# An antibody Fv against colicin D

The target is colicin D from Auraticoccus monumenti, and the sequence shown may represent one domain.

Target sequence: MVTSPHQVQKKFKHAGDFGIPGNYNKAKGEQYDRVLHDHVNAPTTTPIDGTYHREPVIHHLDTSTGLNVVTKPDGRFVTAWKFNSDQLRNVTTHGGL

Starting heavy and light chains: VH: EVQLQQSGAELVRPGASVKLSCTGSGFTFSSYFMHWVKQRPEQGLEWIGRIYPGDGTAKYDPKFQGKATMTADTSSNTAYLQLSSLTSEDTAVYYCARPRIMYFEYWGQGTTLTVSS VL: DIVMTQSQKFMSTSVGDRVSVTCKASQNILYLVAWYQQKPGQSPKALIYSADVRASGVPDRFTGSGSGTDFTLTISNVQSEDLAEYFCQQTFTGPTTFGAGTKLELK

In silico complex, binder last:
């Protein structure tokens, strides 16, 4: 997975789902970047080839927590958040959001 | 049509290494995970690991750490499984498989490995 | 690792019957189970995923059910071509694990 400080800041609004509360700052941005990489590399995370806004992506899903990280097929980080039950069912059934 | 073509049967001695291959066609090889699965009659199906050919990143079941090494060559659309320090426990059929959503939809035909003195 | 237990190694049936193959997970796996069919000398073929969703091209006589720890593959109106081995798989967490299989035989 490839991230940038700008990309991490732009998508920081869901960082609370990953245990990082409050507003963005540089230190929290670096923490979020590490948490996102740890999530994608975790043994409990399942990669699912699917779609997001009709674009091809990989969902890096931990089904036990509902936490998902979205990347492009080339590894670029797109976004991340905790799924609700409908989103979890959609991704595990047809791969799409 | 998606197809996974595996290399032919192998007969090898204990202590040797072997490298099995799986060539994909009908899909963008670099954009899909390739999985390897071991099958023995009494132990059933065991997941070995997966590799992403686009960046070569591999993840293994801990039971196969040090036994198995997965690689991929996107120029030939071929994934490889190397097994080292072979014993009789490595005698099995080995499958490559490509997932769809939450299951393995495409399987190679399997490669039979026999480890015998 | 999550253990998937198929308690019946063999099951006998007749053409036209209804048969159920069961699988039990060692922990809650939500609905995240797949089922495969395998005939002698062939690769596995996916039948069901996410407990109750049929894979592409799978006949309506194959249905899946269950959640949590207890899962069932039901074959209605058994055909001779359904005589095979059936495996469950948990897809809840890594490493993914399989049941030991259930062989369906003709009486």

Numbering runs sequentially along each chain. All structures and binding outcomes here are computational estimates, and none has been measured.

The starting heavy chain lies across the target's strands, with Y32 against target D49, F33 against P47 and I58, and Y52 against I58. Heavy I101 and M102 reach the helical region around target T92. The light chain meets that region too, its D52 forming a salt bridge with target R89, while its F92 rests on the target's T63–S64 loop.

Each design is compared with the baseline, the best design up to that point.

## Light T93S

Light T93, in CDR-L3, grazes target T44. Under the T93S variant, interaction with the target is predicted to be favoured, and this design becomes the baseline. Serine makes equally little contact, but hydrogen bonds appear from light Y31 to the target's L88 and R89 backbone, and from light S50 to target T93. Removing a methyl group may let the light chain settle differently.

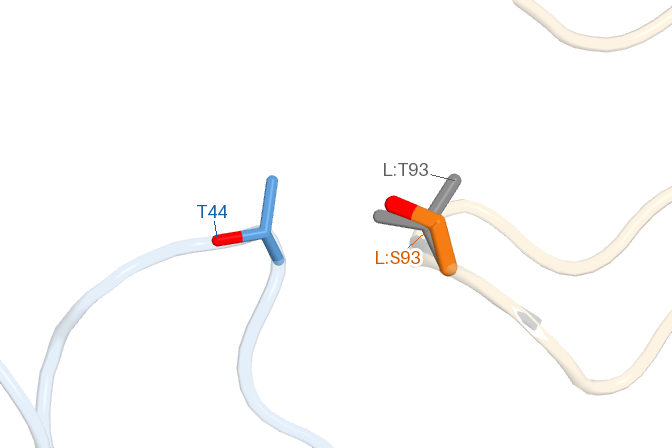
Light T93S near target T44, with the old side chain gray, the new one orange and target residues blue. In every panel, a dashed line is a polar contact in that particular model; the text follows the consensus of the predictions, so the two can differ.

## Heavy R50D and light Y31W

Heavy R50, in CDR-H2, hydrogen-bonds to the target's T45 backbone and lies against P47. Light Y31, in CDR-L1, rests on target R89 and bonds to T92 and the L88 and R89 backbone. Bearing both swaps, the binder is predicted to bind far less strongly. Aspartate scarcely reaches P47, and both positions lose their backbone bonds, so either swap could be responsible.

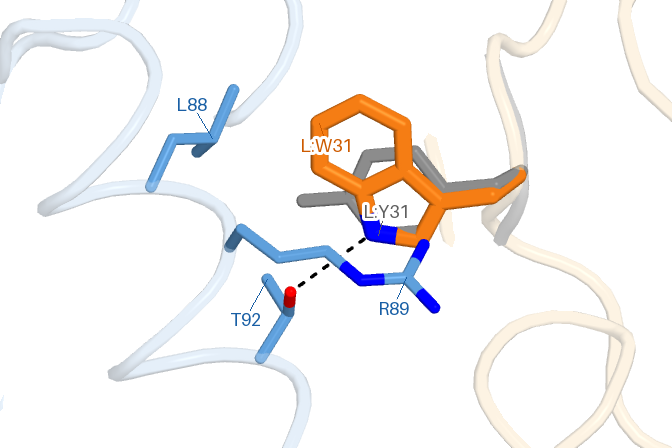
Light Y31W beside target L88, R89 and T92.

## Light L32T and S93N

Light L32, in CDR-L1, spans target T63 and T92, while light S93 brushes T44. Together, the swaps greatly decrease predicted affinity. Asparagine gains contact with T44, but the shorter threonine loses T92, and heavy R50 and light S50 lose hydrogen bonds. Leucine's reach may matter, though its effect is not isolated.

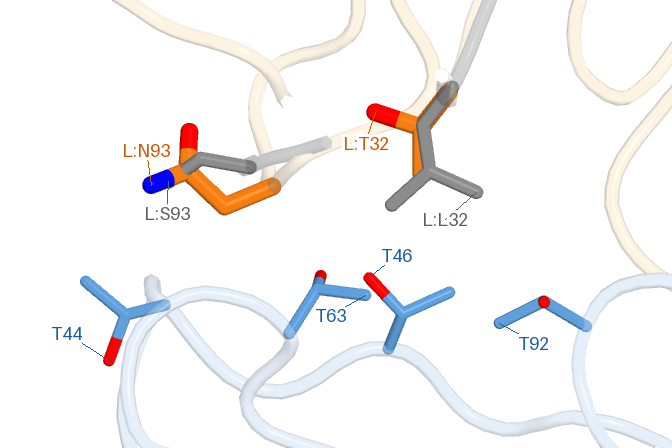
Light L32T and S93N with target T44, T46, T63 and T92.

## Heavy Y52F

Heavy Y52, in CDR-H2, leans on target I58 and hydrogen-bonds to the P73 backbone. The predicted effect of Y52F on binding, judged against the baseline, is a reduction. Phenylalanine keeps the I58 contact but lacks the hydroxyl that bonds to P73, a likely cause. Some light-chain bonds to the target's helical region also disappear.

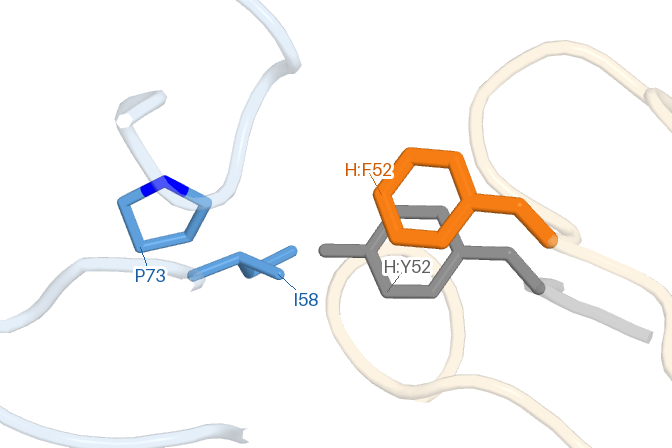
Heavy Y52F beside target I58 and P73.

## Heavy G54K

Heavy G54, in CDR-H2, has no lasting contact with the target. The modelled interaction with the G54K variant is essentially unaffected, and the swap is not kept. Lysine reaches target P73 and D74, but the cost of ordering a flexible side chain may offset that contact.

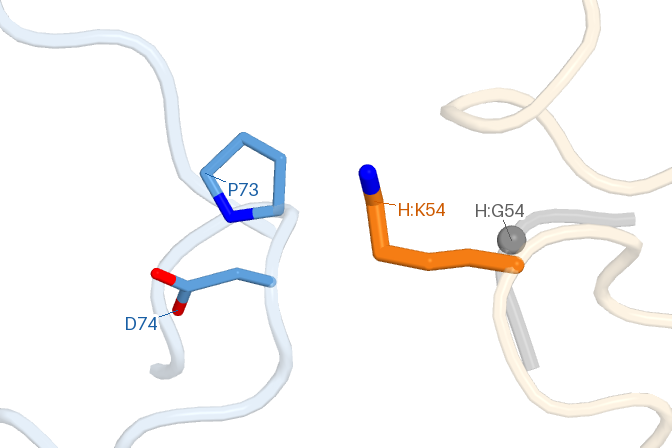
Heavy G54K near target P73 and D74.

## Heavy P99A

Heavy P99, in CDR-H3, only skims target D49. With P99A, interaction is predicted to be strongly disfavoured. Alanine skims D49 too, and although light S50 loses its bond to target T93, the contacts hardly explain so large a drop. Proline's rigid backbone may hold the loop in shape.

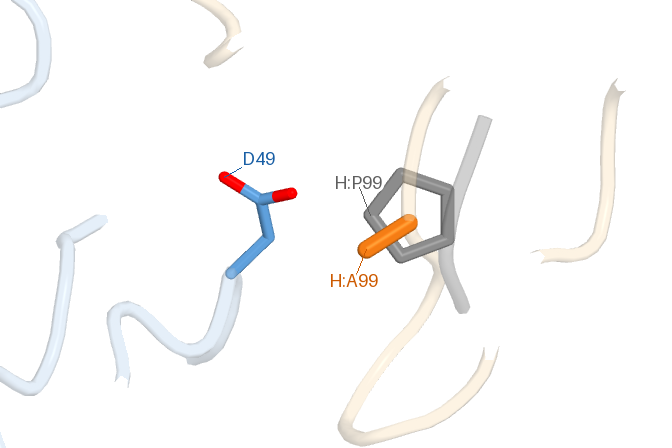
Heavy P99A near target D49.

## Light Y31F

Light Y31 lies along target R89 and hydrogen-bonds to L88, R89 and T92. Carrying Y31F, the binder is expected to bind less strongly. The ring stays against R89, but the bonds vanish, suggesting that the hydroxyl helps secure this helical patch.

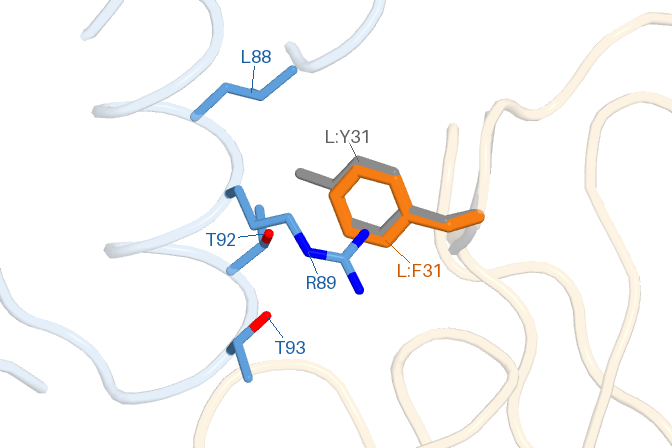
Light Y31F with target L88, R89, T92 and T93.

## Heavy F33V

Heavy F33, in CDR-H1, covers target P47 and I58. The F33V swap sharply decreases computed affinity. Valine retains only P47, and its small, branched side chain is probably a poor substitute for a broad ring on this nonpolar surface.

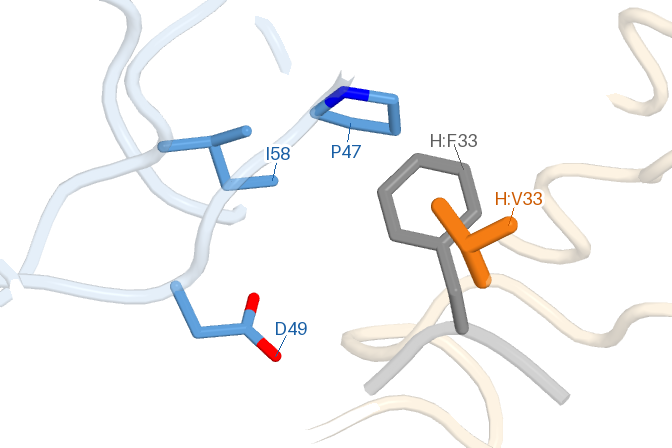
Heavy F33V with target P47, D49 and I58.

## Heavy F33Y

This swap adds a hydroxyl to the same ring over target P47 and I58. Its predicted effect on binding is an improvement, and heavy Y33 joins light S93 in the baseline. Tyrosine keeps both contacts and forms no new hydrogen bond, so the contacts leave the gain unexplained.

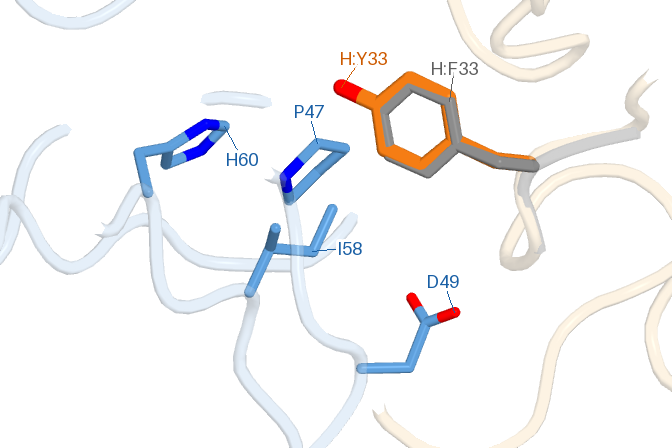
Heavy F33Y with target P47, D49, I58 and H60.

## Heavy Y52F

In the new baseline, heavy Y52 still touches target I58 and bonds to the P73 backbone. The modelled interaction suffers with Y52F. New bonds from heavy S31 to target P73 and heavy Y33 to target H60 apparently cannot make up for those lost by the hydroxyl, heavy K59 and light S50.

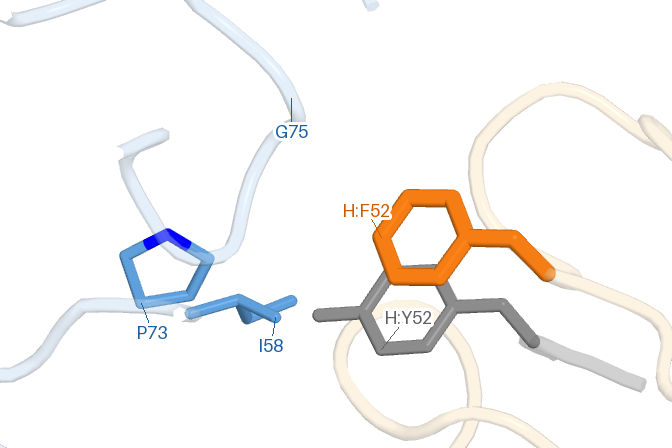
Heavy Y52F with target I58, P73 and G75.

## Heavy M102L

Heavy M102, in CDR-H3, nestles among target T46, I48 and T92. Under M102L, interaction is predicted to be about the same, and methionine stays. Leucine meets the same residues, suggesting that either hydrophobic side chain can fill this space.

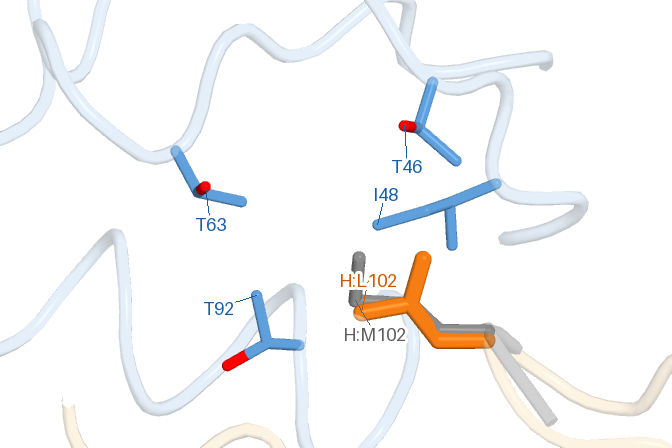
Heavy M102L among target T46, I48, T63 and T92.

## Light L30F

Light L30, in CDR-L1, makes glancing contact with target T63 and L88. With L30F, the binder is predicted to bind less strongly. Phenylalanine meets target S64, but light Y31 and heavy R50 lose their bonds to the target backbone. The larger ring may shift the binder's seating.

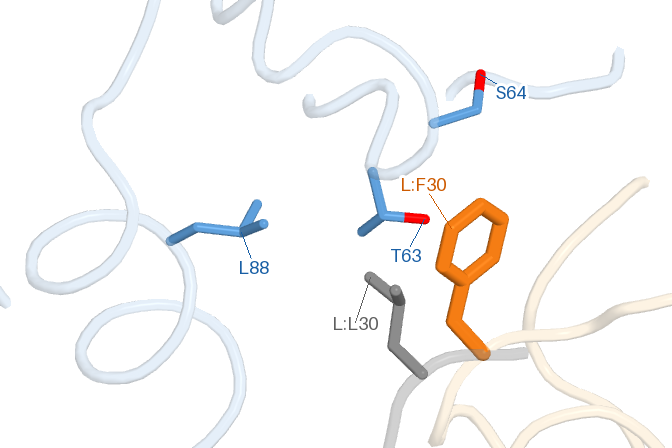
Light L30F near target T63, S64 and L88.

## Heavy R50F

Heavy R50 bonds to the target's T45 backbone and rests on P47. The R50F swap decreases predicted affinity. Phenylalanine preserves the P47 contact but cannot donate a hydrogen bond, and heavy K59 switches from target N41 to the V40, A42 and T45 backbone. A wholly nonpolar group seems ill suited to this polar edge.

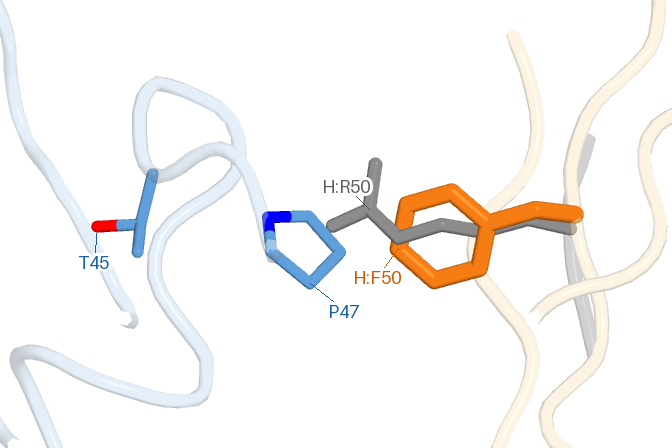
Heavy R50F beside target T45 and P47.

## Heavy Y33L and light G94N

Heavy Y33 covers target P47 and I58, while light G94, in CDR-L3, grazes P43. The computed interaction suffers greatly with both swaps. Light N94 gains a backbone-to-backbone bond with P43, while heavy L33 keeps only P47. The resemblance to F33V points to the missing ring, though G94N may contribute.

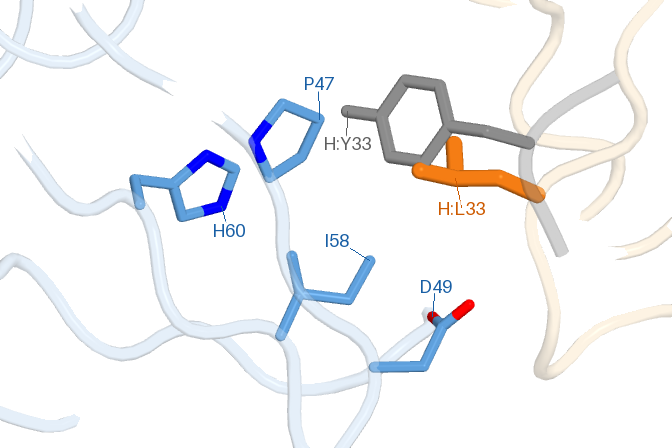
Heavy Y33L with target P47, D49, I58 and H60.

## Heavy G54K and light P95L

Neither heavy G54 nor light P95, in CDR-L3, consistently touches the target. With both swaps, interaction is predicted to be favoured, and both enter the baseline.

Heavy K54 meets target P73 and D74, and light L95 settles on P43 and T44. The light G94 backbone now bonds to target T44 and T46, and heavy R50 to the P43 backbone. Since G54K alone is neutral on an earlier baseline, replacing proline plausibly helps by letting CDR-L3 fit the target loop, but P95L is never tested alone.

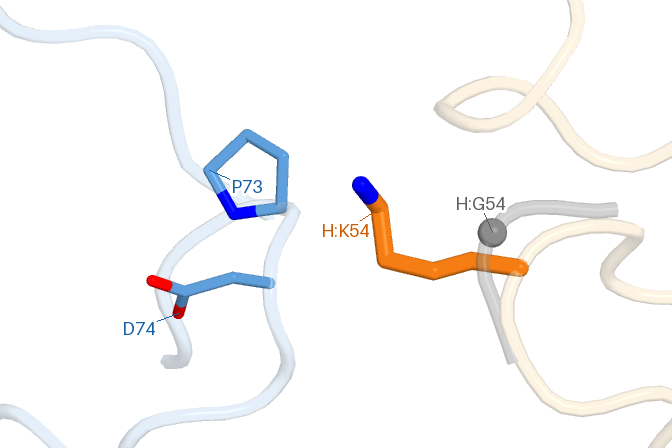
Heavy G54K beside target P73 and D74.

## Heavy Y33W

Heavy Y33 sits over target P47 and I58. Bearing Y33W, the binder is expected to bind with roughly unchanged strength, and tyrosine stays. Tryptophan keeps only P47, as valine and leucine do, so an aromatic face may matter more than the I58 contact itself.

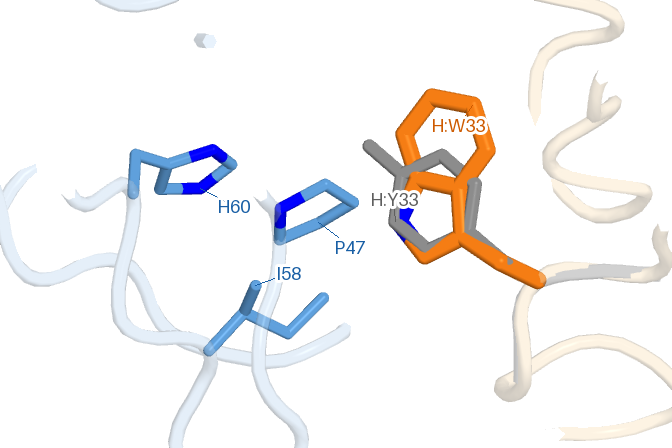
Heavy Y33W with target P47, I58 and H60.

## Light Y31I

Light Y31 still bonds to target L88, R89 and T92, with its ring on R89. The Y31I swap greatly decreases modelled affinity. Isoleucine makes none of those bonds and scarcely reaches R89, and the salt bridge from light D52 to R89 disappears. Losing the ring as well as the hydroxyl appears to unsettle the surrounding patch.

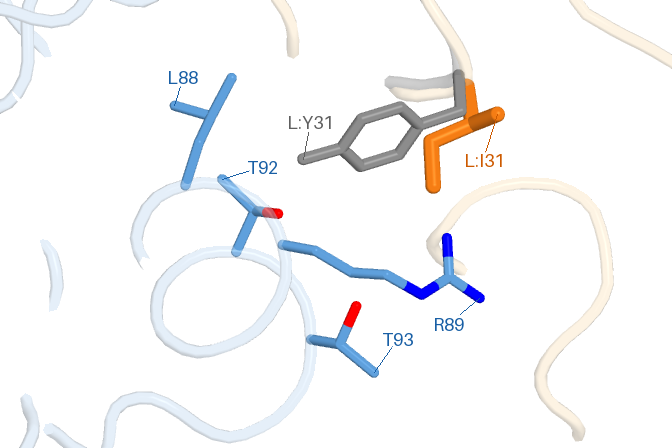
Light Y31I with target L88, R89, T92 and T93.

## Heavy R50Y

Heavy R50 now bonds to the target's P43 and T45 backbone while touching P47. The predicted effect of R50Y is about neutral, and arginine stays. Tyrosine keeps P47 but loses the bonds, while heavy K59 moves to target A42 and T45. K59 shifts similarly with R50F, so the tolerance may instead reflect tyrosine's polarity or the changed baseline.

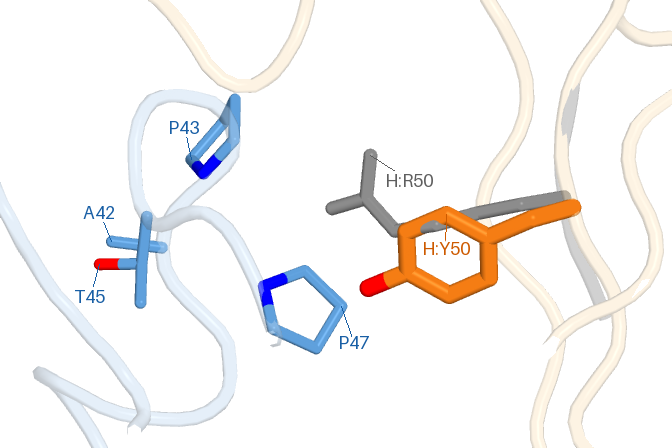
Heavy R50Y with target A42, P43, T45 and P47.

## The resulting design

The best design carries heavy F33Y and G54K with light T93S and P95L. It is predicted to bind far better than the start, with a confidently modelled interface.

Final heavy and light chains: VH: EVQLQQSGAELVRPGASVKLSCTGSGFTFSSYYMHWVKQRPEQGLEWIGRIYPKDGTAKYDPKFQGKATMTADTSSNTAYLQLSSLTSEDTAVYYCARPRIMYFEYWGQGTTLTVSS VL: DIVMTQSQKFMSTSVGDRVSVTCKASQNILYLVAWYQQKPGQSPKALIYSADVRASGVPDRFTGSGSGTDFTLTISNVQSEDLAEYFCQQTFSGLTTFGAGTKLELK

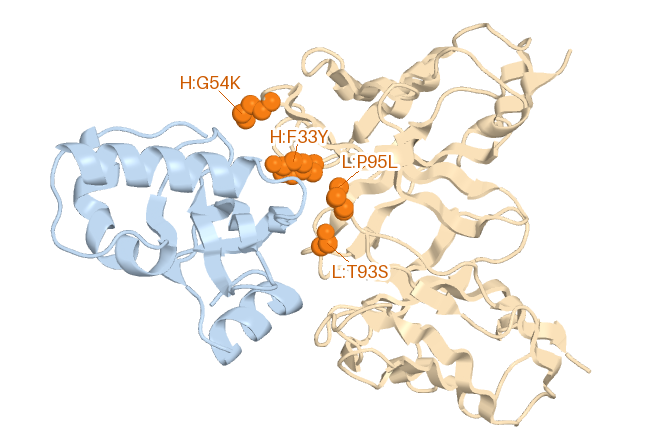
The final complex, with the target pale blue, the binder pale orange and side chains that differ from the start as orange spheres.

## What this target wants

The predictions favour tyrosine at the main contact points. Heavy 33 needs an aromatic ring over target P47, with tryptophan a comparable alternative. Heavy 52 uses its ring against target I58 and its hydroxyl at P73, and light 31 uses both along target L88, R89 and T92.

Around these, they favour heavy P99, methionine or leucine at heavy 102, and arginine at heavy 50, where tyrosine also serves in the final setting. Near target P43 and T44, they favour light S93 and L95, the latter tested only with heavy K54.

They argue against removing the hydroxyls at heavy 52 and light 31, replacing the rings at heavy 33 and light 31 with branched aliphatic groups, and placing phenylalanine at light 30 or heavy 50.